The target is a bacterial HicA family toxin from a type II toxin-antitoxin system.

Target sequence: MGRRRVLSGAEVCETLRSQGFVEVRRRGSHVVMQKRTGGTTVTVPVPDHDELKAGTLASIIRQSGLSKDLFFKANR

Starting antibody Fv, numbered sequentially along each chain: VH: QVQLQESGAGLVKPSETLSLTCGVAGGSIDDYNWSWIRQPPGKGLEWIGEIAPGGFTFYNPSLKSRVTISVDTSKSQFSLKLSSVTAADTAVYYCARLEGSYDSSDFFAYWGQGTLVTVSS VL: DIQMTQSPSILSASVGDRVTITCRASQSILSYLAWYQQKPGKAPTLVIYDATSLQSGVPSRFSGTESGTEFTLTISSLQPDDFATYYCQQTVYGPFTFGQGTKLEIK

The two are predicted to dock like this:
């Protein structure tokens, strides 16, 4: 019980950072996170909001290529 | 119950832009992720991309530079533009609403009927 | 991208048969798999989500299993309405990817 379903942009960035992403710039209300993987570069813009909408969070996680369990497991 | 319907031109010339609109009835457009999915005649399904609340988009990397998905909340519509089309872009185009929660799979339970777009000179 | 490989590509069967369609993911997708049914000229319709969960309104003769990266859709006693093309879809990693389809046709 007590699984959090709402994350902030900062919490998302922290999880991305733990998985090898780094902040490469800020663009308006977005933090741009980037990871080089096997000759490719994965870039994920993360809204700098205190509360991300569920669908927006899901899309960010999909862009990251990471399992969504990584984002919710640590905060449960 | 939500209902989706695609509309737009069924014939597009090579090198031009394919443009489709999905009308959404019976539900809020701002609370869900909306996708475009296509199927070449006699072939499988390919996810094109999505738009999420707040206008946040994610496109299939195979199409990324050619795709724009946008939403018009006042008209309860979202749209697809696919630029620089070729014969390979001939397909039935579906709009769909993404379902799911953070602890289950995402899936598409609501689809439009589909519309054939042919790319031909 | 995650590749989803379905087998067989075409399955011929008779009413009343038990049929099984297989979908294999190129890497772990946990339980994040959906199955769709598509009839000619129609949009796909959801059959199974979360690998094993039956969508509302789908007959109980449909079931799903998972083992590692291998997933199955089983129809326990085939009915005339079940002749269609079936697609699996992984739903955890972007871009969403579908299997190439399995056409289930009358023998």
């Amino acid at each position: 019980m007590g699984r959090r379903r709402v994350l902030s942009g900062a919490e998302v960035c922290e999880t991305l950072r733990s998985q090898g992403f780094v902040e490469v710039r800020r663009r308006g209300s977005h933090v741009v996170m980037q990871k080089r993987t096997g000759g490719t570069t994965v870039t994920v813009p993360v809204p700098d909001h205190d509360e991300l909408k569920a669908g927006t969070l899901a899309s960010i996680i999909r862009q990251s290529g990471l399992s969504k369990d990584l984002f919710f497991k640590a905060n449960r | 119950q939500v209902q989706l319907q695609e509309s737009g031109a069924g014939l597009v010339k090579p090198s031009e832009t394919l443009s489709l609109t999905c009308g959404v009835a019976g539900g809020s457009i701002d609370d869900y992720n909306w996708s475009w999915i296509r199927q070449p005649p006699g072939k499988g399904l390919e996810w094109i991309g999505e738009i999420a609340p707040g206008g946040f988009t994610f496109y299939n990397p195979s199409l990324k530079s050619r795709v724009t998905i946008s939403v018009d909340t006042s008209k309860s519509q979202f749209s697809l533009k696919l630029s620089s089309v070729t014969a390979a872009d001939t397909a039935v185009y579906y709009c769909a609403r993404l379902e799911g929660s953070y602890d289950s799979s995402d899936f598409f339970a609501y689809w439009g009927q589909g519309t054939l777009v042919t790319v031909s000179s | 991208d995650i590749q989803m490989t379905q087998s067989p590509s075409i399955l011929s069967a008779s009413v009343g048969d038990r049929v099984t369609i297989t979908c294999r993911a190129s890497q772990s997708i946990l339980s994040y798999l959906a199955w769709y049914q598509q009839k000619p000229g129609k949009a796909p319709t959801l059959v199974i989500y979360d690998a094993t969960s039956l969508q509302s309104g789908v007959p109980s003769r449909f079931s799903g299993t998972e083992s590692g990266t291998e997933f199955t859709l089983t129809i326990s006693s085939l009915q005339p309405d079940d002749f269609a093309t079936y697609y699996c879809q992984q739903t955890v990693y972007g871009p969403f990817t579908f299997g190439q389809g399995t056409k289930l046709e009358i023998k």

All structures and binding effects here, however plausible, were computed rather than measured.

## Variant 1: CDR-L1

L:L30S replaced a leucine that grazed target S67 and D69 (H: and L: mark the heavy and light chains; target residues have no prefix). The variant came out ahead in the prediction and became the template. The serine made no lasting contact, so the benefit may have come from removing a poorly buried hydrophobic group beside a polar patch.

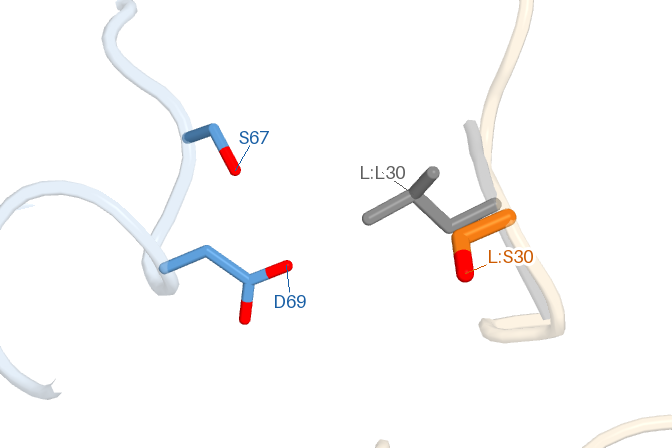
L:L30S beside target S67 and D69, with the old side chain gray, the new one orange and target residues blue. Dashes in these pictures mark polar contacts in a single prediction; only those that persist from model to model count as bonds in the text.

## Variant 2: CDR-H2 and L3

In H:P53N + H:T57N + H:F58W + L:G94I, the proline had rested on K53 and G55, its backbone hydrogen-bonded to T56. The H:T57 backbone had bonded to Q63, H:F58 had covered R62 and Q63, and L:G94 had brushed R62. This variant fell far behind in the prediction, with no reliable placement on the target. Two larger side chains may have crowded R62, though neither was tested alone.

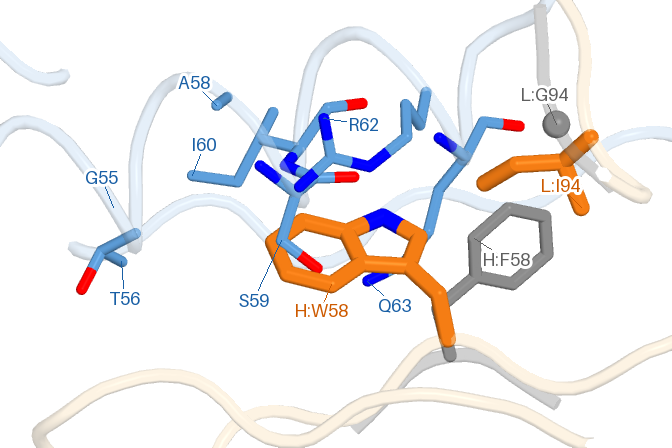
H:F58W and L:G94I laid onto the template's pose, near target S59, R62 and Q63.

## Variant 3: The three heavy-chain loops

Next came H:N33V + H:P53T + H:F56H + H:D103Y. H:N33 had hydrogen-bonded to the G55 backbone, H:P53 had lain against K53 and G55, H:F56 against P47 and T56, and H:D103 against R3 and F72. The set was predicted to diminish binding. Histidine bonded to Q63 and tyrosine to the R5 backbone, but valine lost the G55 hydrogen bond and threonine lost the proline's packing. The losses around G55 plausibly outweighed the gains.

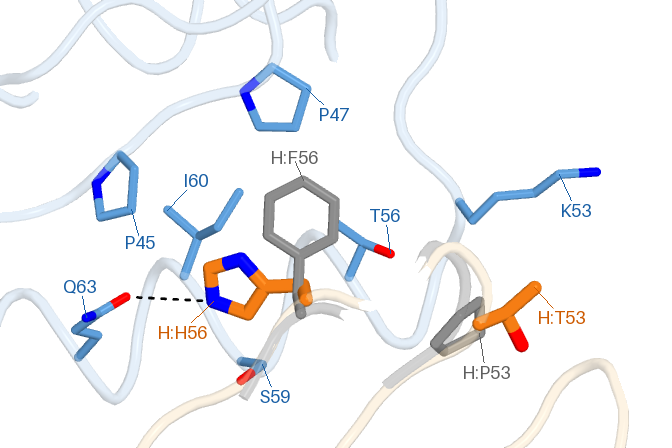
H:F56H and H:P53T with target K53, T56, S59, I60 and Q63.

## Variant 4: CDR-H3, L1 and L3

H:D103T + L:Y32I + L:G94D altered the aspartate lying against R3 and F72, and two residues in glancing contact with D69 and R62, respectively. The prediction put it far behind the template. No dependable complex emerged, so the contacts could not explain the drop.

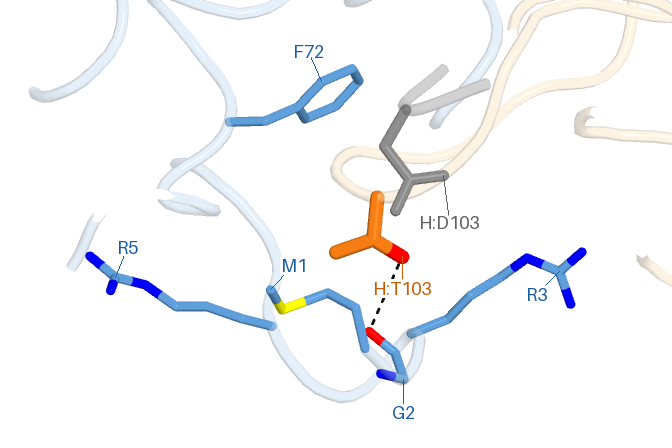
H:D103T with target R3, R5 and F72.

## Variant 5: A leucine and two alanines

Before H:F56L + H:S105A + L:G94A, the phenylalanine had met P47 and T56, while the serine only skimmed K68 and the glycine R62. The variant came out behind in the prediction. Leucine touched P45 instead, and H:A105 had no stable partner. L:A94 settled against R62 while H:F58 lost that contact, perhaps a poor exchange of an aromatic ring for a methyl group.

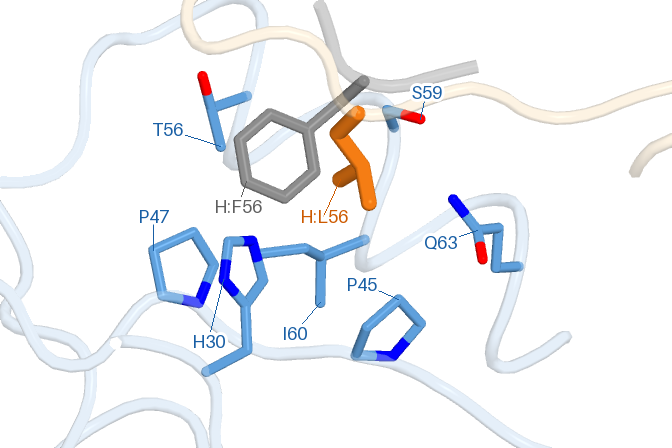
H:F56L with target P45, P47 and T56.

## Variant 6: CDR-H2 and H3

H:F58W + H:S101P + H:S104M changed the ring over R62 and Q63, a serine grazing K68, and another whose backbone bonded to K68. Together they were predicted to diminish binding sharply, and the pose became uncertain. Tryptophan had now appeared in two large drops, suggesting it was too bulky, although proline could also have distorted CDR-H3.

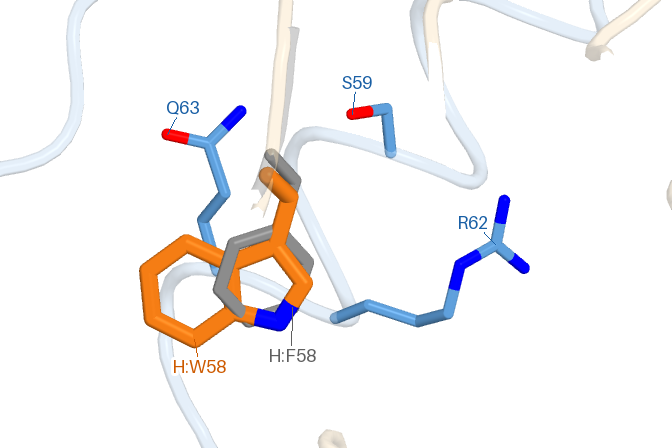
H:F58W with target S59, R62 and Q63.

## Variant 7: CDR-H3 and L3

H:L98F + H:Y102N + H:D103L + L:Y93R included a heavy-chain tyrosine that hydrogen-bonded to the R5 and V6 backbone and nestled among R5, A54, L57 and F72. H:L98 had brushed R62, H:D103 had met R3 and F72, and L:Y93 had covered G65 and L66. The variant landed far behind in the prediction, without a trustworthy pose. Losing both rings was a likely cause, and an added arginine may have suited this basic surface poorly.

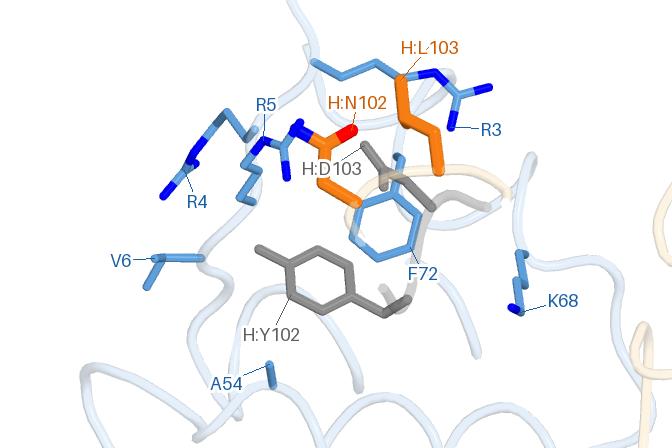
H:Y102N and H:D103L laid onto the template's pose, near target R3, R5, V6 and F72.

## Variant 8: Two tyrosines and two aspartates

H:Y102N + H:D103S + H:D106S + L:Y93F revisited the pair against F72 and the ring over G65 and L66, and also replaced H:D106, which formed salt bridges with R62 and K68. It was predicted to diminish binding. H:N102 touched only R4, H:S103 met R4 and bonded to K68 through its backbone, and L:F93 retained G65. H:S106 offered just a hydrogen bond to R62. Reduced packing and lost charge pairing probably both contributed.

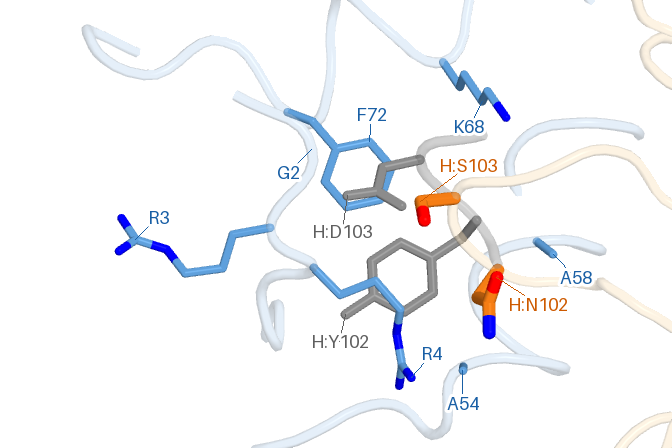
H:Y102N and H:D103S with target R3, R4, K68 and F72.

## Variant 9: Heavy-chain position 56

H:F56R alone exchanged the ring on P47 and T56 for a long, positively charged side chain. It came out far behind in the prediction and could not be placed with confidence. In this template, arginine apparently could not make up for the lost aromatic packing.

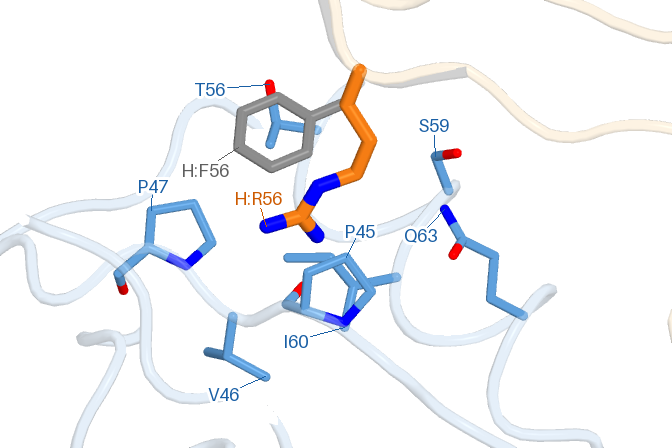
H:F56R laid onto the template's pose, near target P45, P47 and T56.

## Variant 10: CDR-H2, H3 and L3

In H:F58Y + H:S101E + L:V92N, the phenylalanine had covered R62 and Q63, the serine had skimmed K68, and the valine had just reached R62 and K68. The combination was predicted to boost binding, and all three substitutions entered the template. Tyrosine preserved the ring's contacts, and glutamate found no steady partner. L:N92 packed against S67 and hydrogen-bonded to both it and the K68 backbone. An amide satisfying this loop's polar groups seemed the likeliest explanation, though it was not isolated.

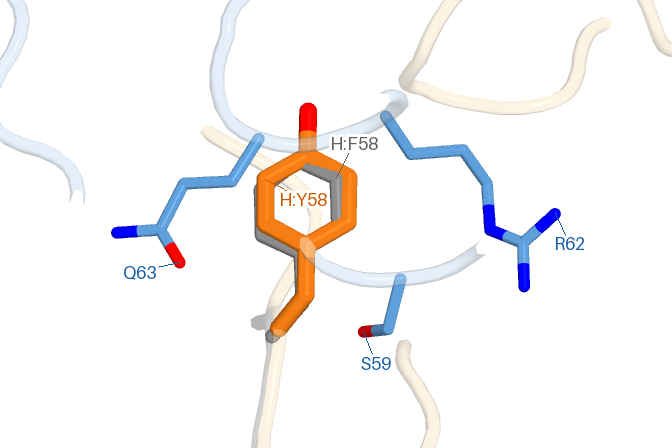
H:F58Y with target S59, R62 and Q63.

## Variant 11: Three glutamines and a tyrosine

H:E50Q + H:Y58Q + L:N92Y + L:Y93Q replaced the glutamate that bonded to S59 and paired with R62, the ring on R62 and Q63, the asparagine holding S67 and K68, and the ring on L66 and S67. Binding was predicted to diminish greatly, and no convincing pose remained. The variant probably weakened its hold on the helix and the adjoining loop at once.

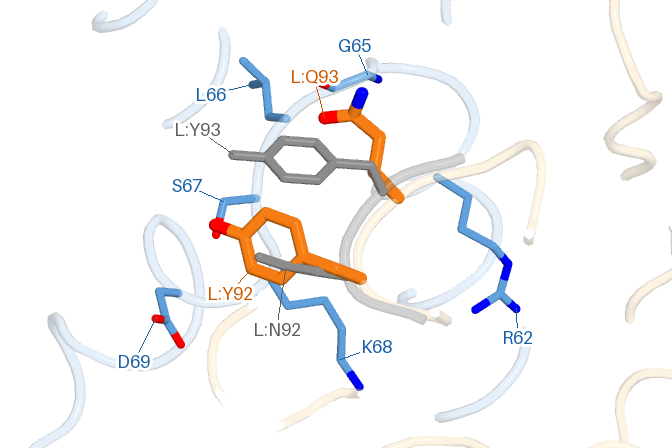
L:N92Y and L:Y93Q laid onto the template's pose, near target L66, S67 and K68.

## Variant 12: Light-chain position 93

L:Y93F removed the hydroxyl from the ring lying on L66 and S67. The prediction was about level, and the template kept its tyrosine. Phenylalanine made the same contacts, suggesting that the hydroxyl contributed little.

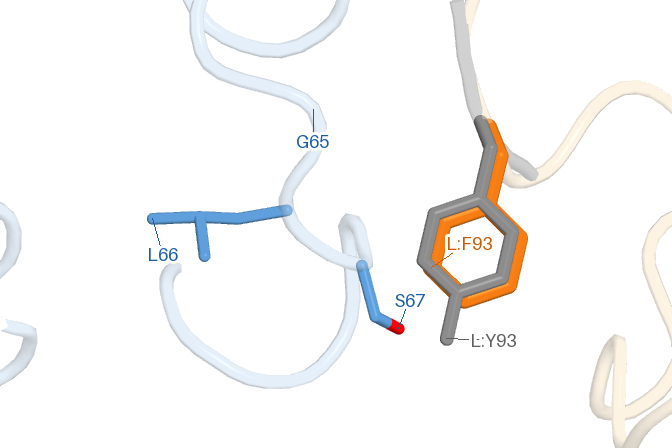
L:Y93F with target G65, L66 and S67.

## Variant 13: Two glycines and a tyrosine

Before H:G100I + L:Y93L + L:G94A, H:G100 had no stable contact, L:Y93 lay on L66 and S67, and L:G94 brushed R62. This variant finished behind in the prediction. Isoleucine only grazed A54, G55 and A58, leucine kept the tyrosine's partners, and alanine pressed against R62. Meanwhile H:E50 lost its bond to S59, and L:N92 lost its S67 packing and K68 backbone bond. The CDR-L3 substitutions may have displaced these polar neighbors.

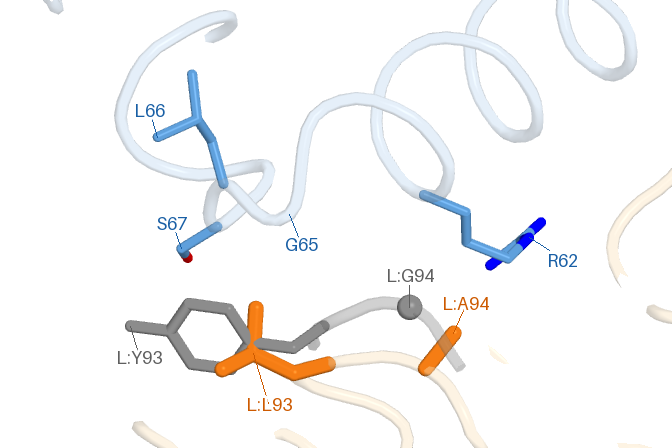
L:Y93L and L:G94A with target R62, G65, L66 and S67.

## Variant 14: Position 56 with CDR-L3

H:F56R + L:Y93L + L:G94A changed the same light-chain pair beside L66, S67 and R62, along with a phenylalanine that now rested on T56, S59 and I60. The prediction placed it behind the template. Arginine hydrogen-bonded to the P45 backbone and Q63, but H:P53 lost its packing and H:E50 again lost S59. That repeated loss cast suspicion on the shared light-chain pair.

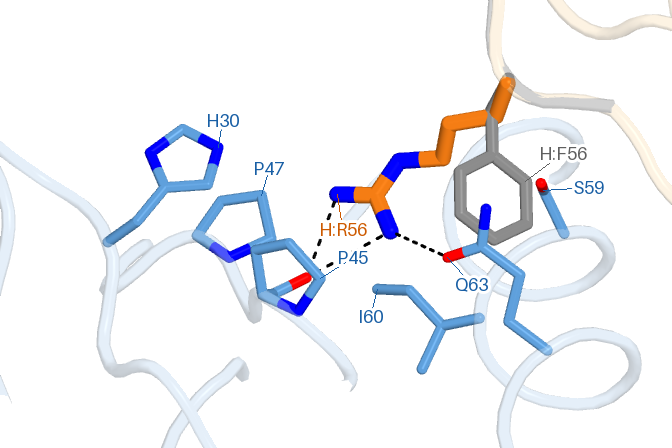
H:F56R near target P45, I60 and Q63, with the template laid onto the variant's pose.

## Variant 15: Position 56 with CDR-H3 and L3

In H:F56R + H:G100I + L:T91E + L:F96L, H:F56 had contacted T56, S59 and I60, and H:G100 nothing consistently. L:T91 had skimmed K68, and L:F96 had leaned on R62. The variant came out ahead in the prediction and became the template.

L:E91 formed a salt bridge with K68, and L:N92 gained a backbone-to-backbone bond with that lysine. H:R56 touched I60 and bonded to the P45 backbone and Q63, while L:L96 retained R62. H:I100 packed against A54 as H:Y102 withdrew from R4, A54 and L57. Both heavy-chain substitutions had appeared in losing variants, so the added grip on K68 was an attractive explanation, though no variant separated the four.

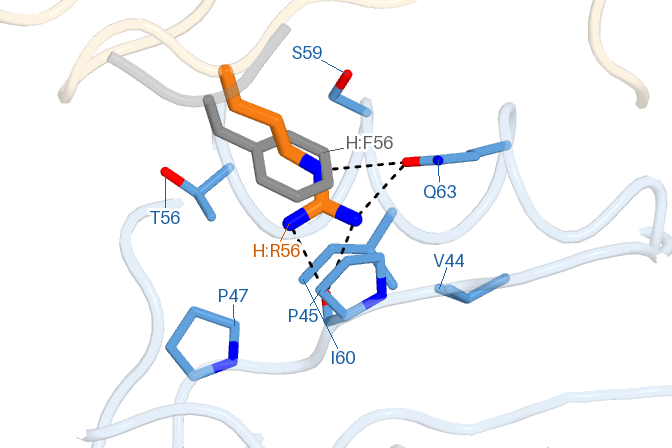
H:F56R with target P45, T56, I60 and Q63.

## Variant 16: CDR-H1, H3 and L1

H:D31G + H:L98M + L:I29V replaced an aspartate salt-bridged to K53, a leucine grazing R62 and an isoleucine with no regular target contact. Predicted binding was essentially unchanged, and the template stayed. Methionine and valine behaved like their predecessors. The K53 bridge disappeared, perhaps offset by contacts gained between CDR-H3 and R62, K68 and F72.

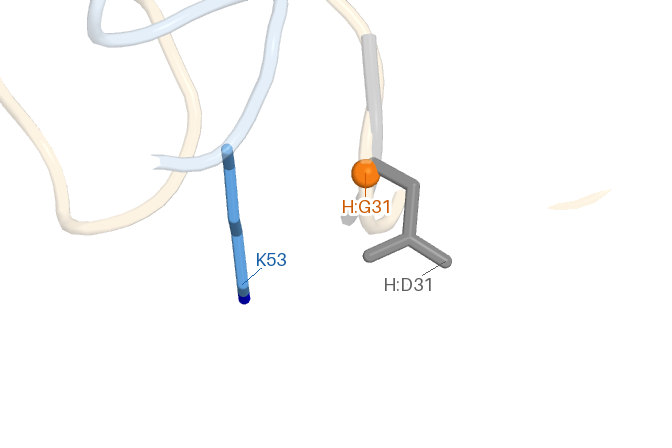
H:D31G with target K53.

## What the predictions favor

The best design was variant 15, far ahead of the start in the prediction, carrying H:F56R + H:F58Y + H:G100I + H:S101E + L:L30S + L:T91E + L:V92N + L:F96L.

Final sequence: VH: QVQLQESGAGLVKPSETLSLTCGVAGGSIDDYNWSWIRQPPGKGLEWIGEIAPGGRTYYNPSLKSRVTISVDTSKSQFSLKLSSVTAADTAVYYCARLEIEYDSSDFFAYWGQGTLVTVSS VL: DIQMTQSPSILSASVGDRVTITCRASQSISSYLAWYQQKPGKAPTLVIYDATSLQSGVPSRFSGTESGTEFTLTISSLQPDDFATYYCQQENYGPLTFGQGTKLEIK

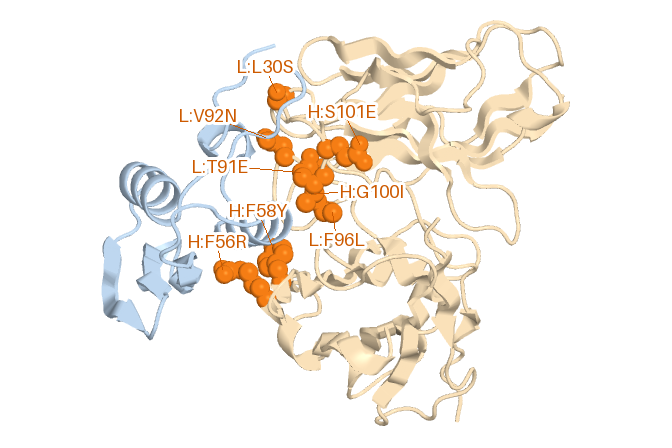
The final complex, with the target pale blue, the binder pale orange and side chains that differ from the start as orange spheres.

The predictions favored acidic partners for the target's basic residues: H:E50 for R62, and H:D106 and L:E91 for K68. The bridge from H:D31 to K53 appeared more dispensable. Along the helix from A54 to Q63, they favored an amide at H:33 and proline at H:53 beside G55, phenylalanine or tyrosine at H:58, and a hydrophobic residue at L:96 against R62. The following loop was best served by a hydrogen-bonding asparagine at L:92 and an aromatic ring at L:93, with L:Y32 and the small, polar L:S30 both bonding to D69 in the final model.

Arginine at H:56 depended on context: it was strongly disfavored alone and advanced only alongside H:I100, L:E91 and L:L96. Variants fell behind whenever they put tryptophan at H:58, enlarged L:G94, neutralized H:E50 or H:D106, or replaced H:P53, H:Y102 or H:D103. Those substitutions always came with others, so the predictions argued for avoiding them without establishing the cost of each.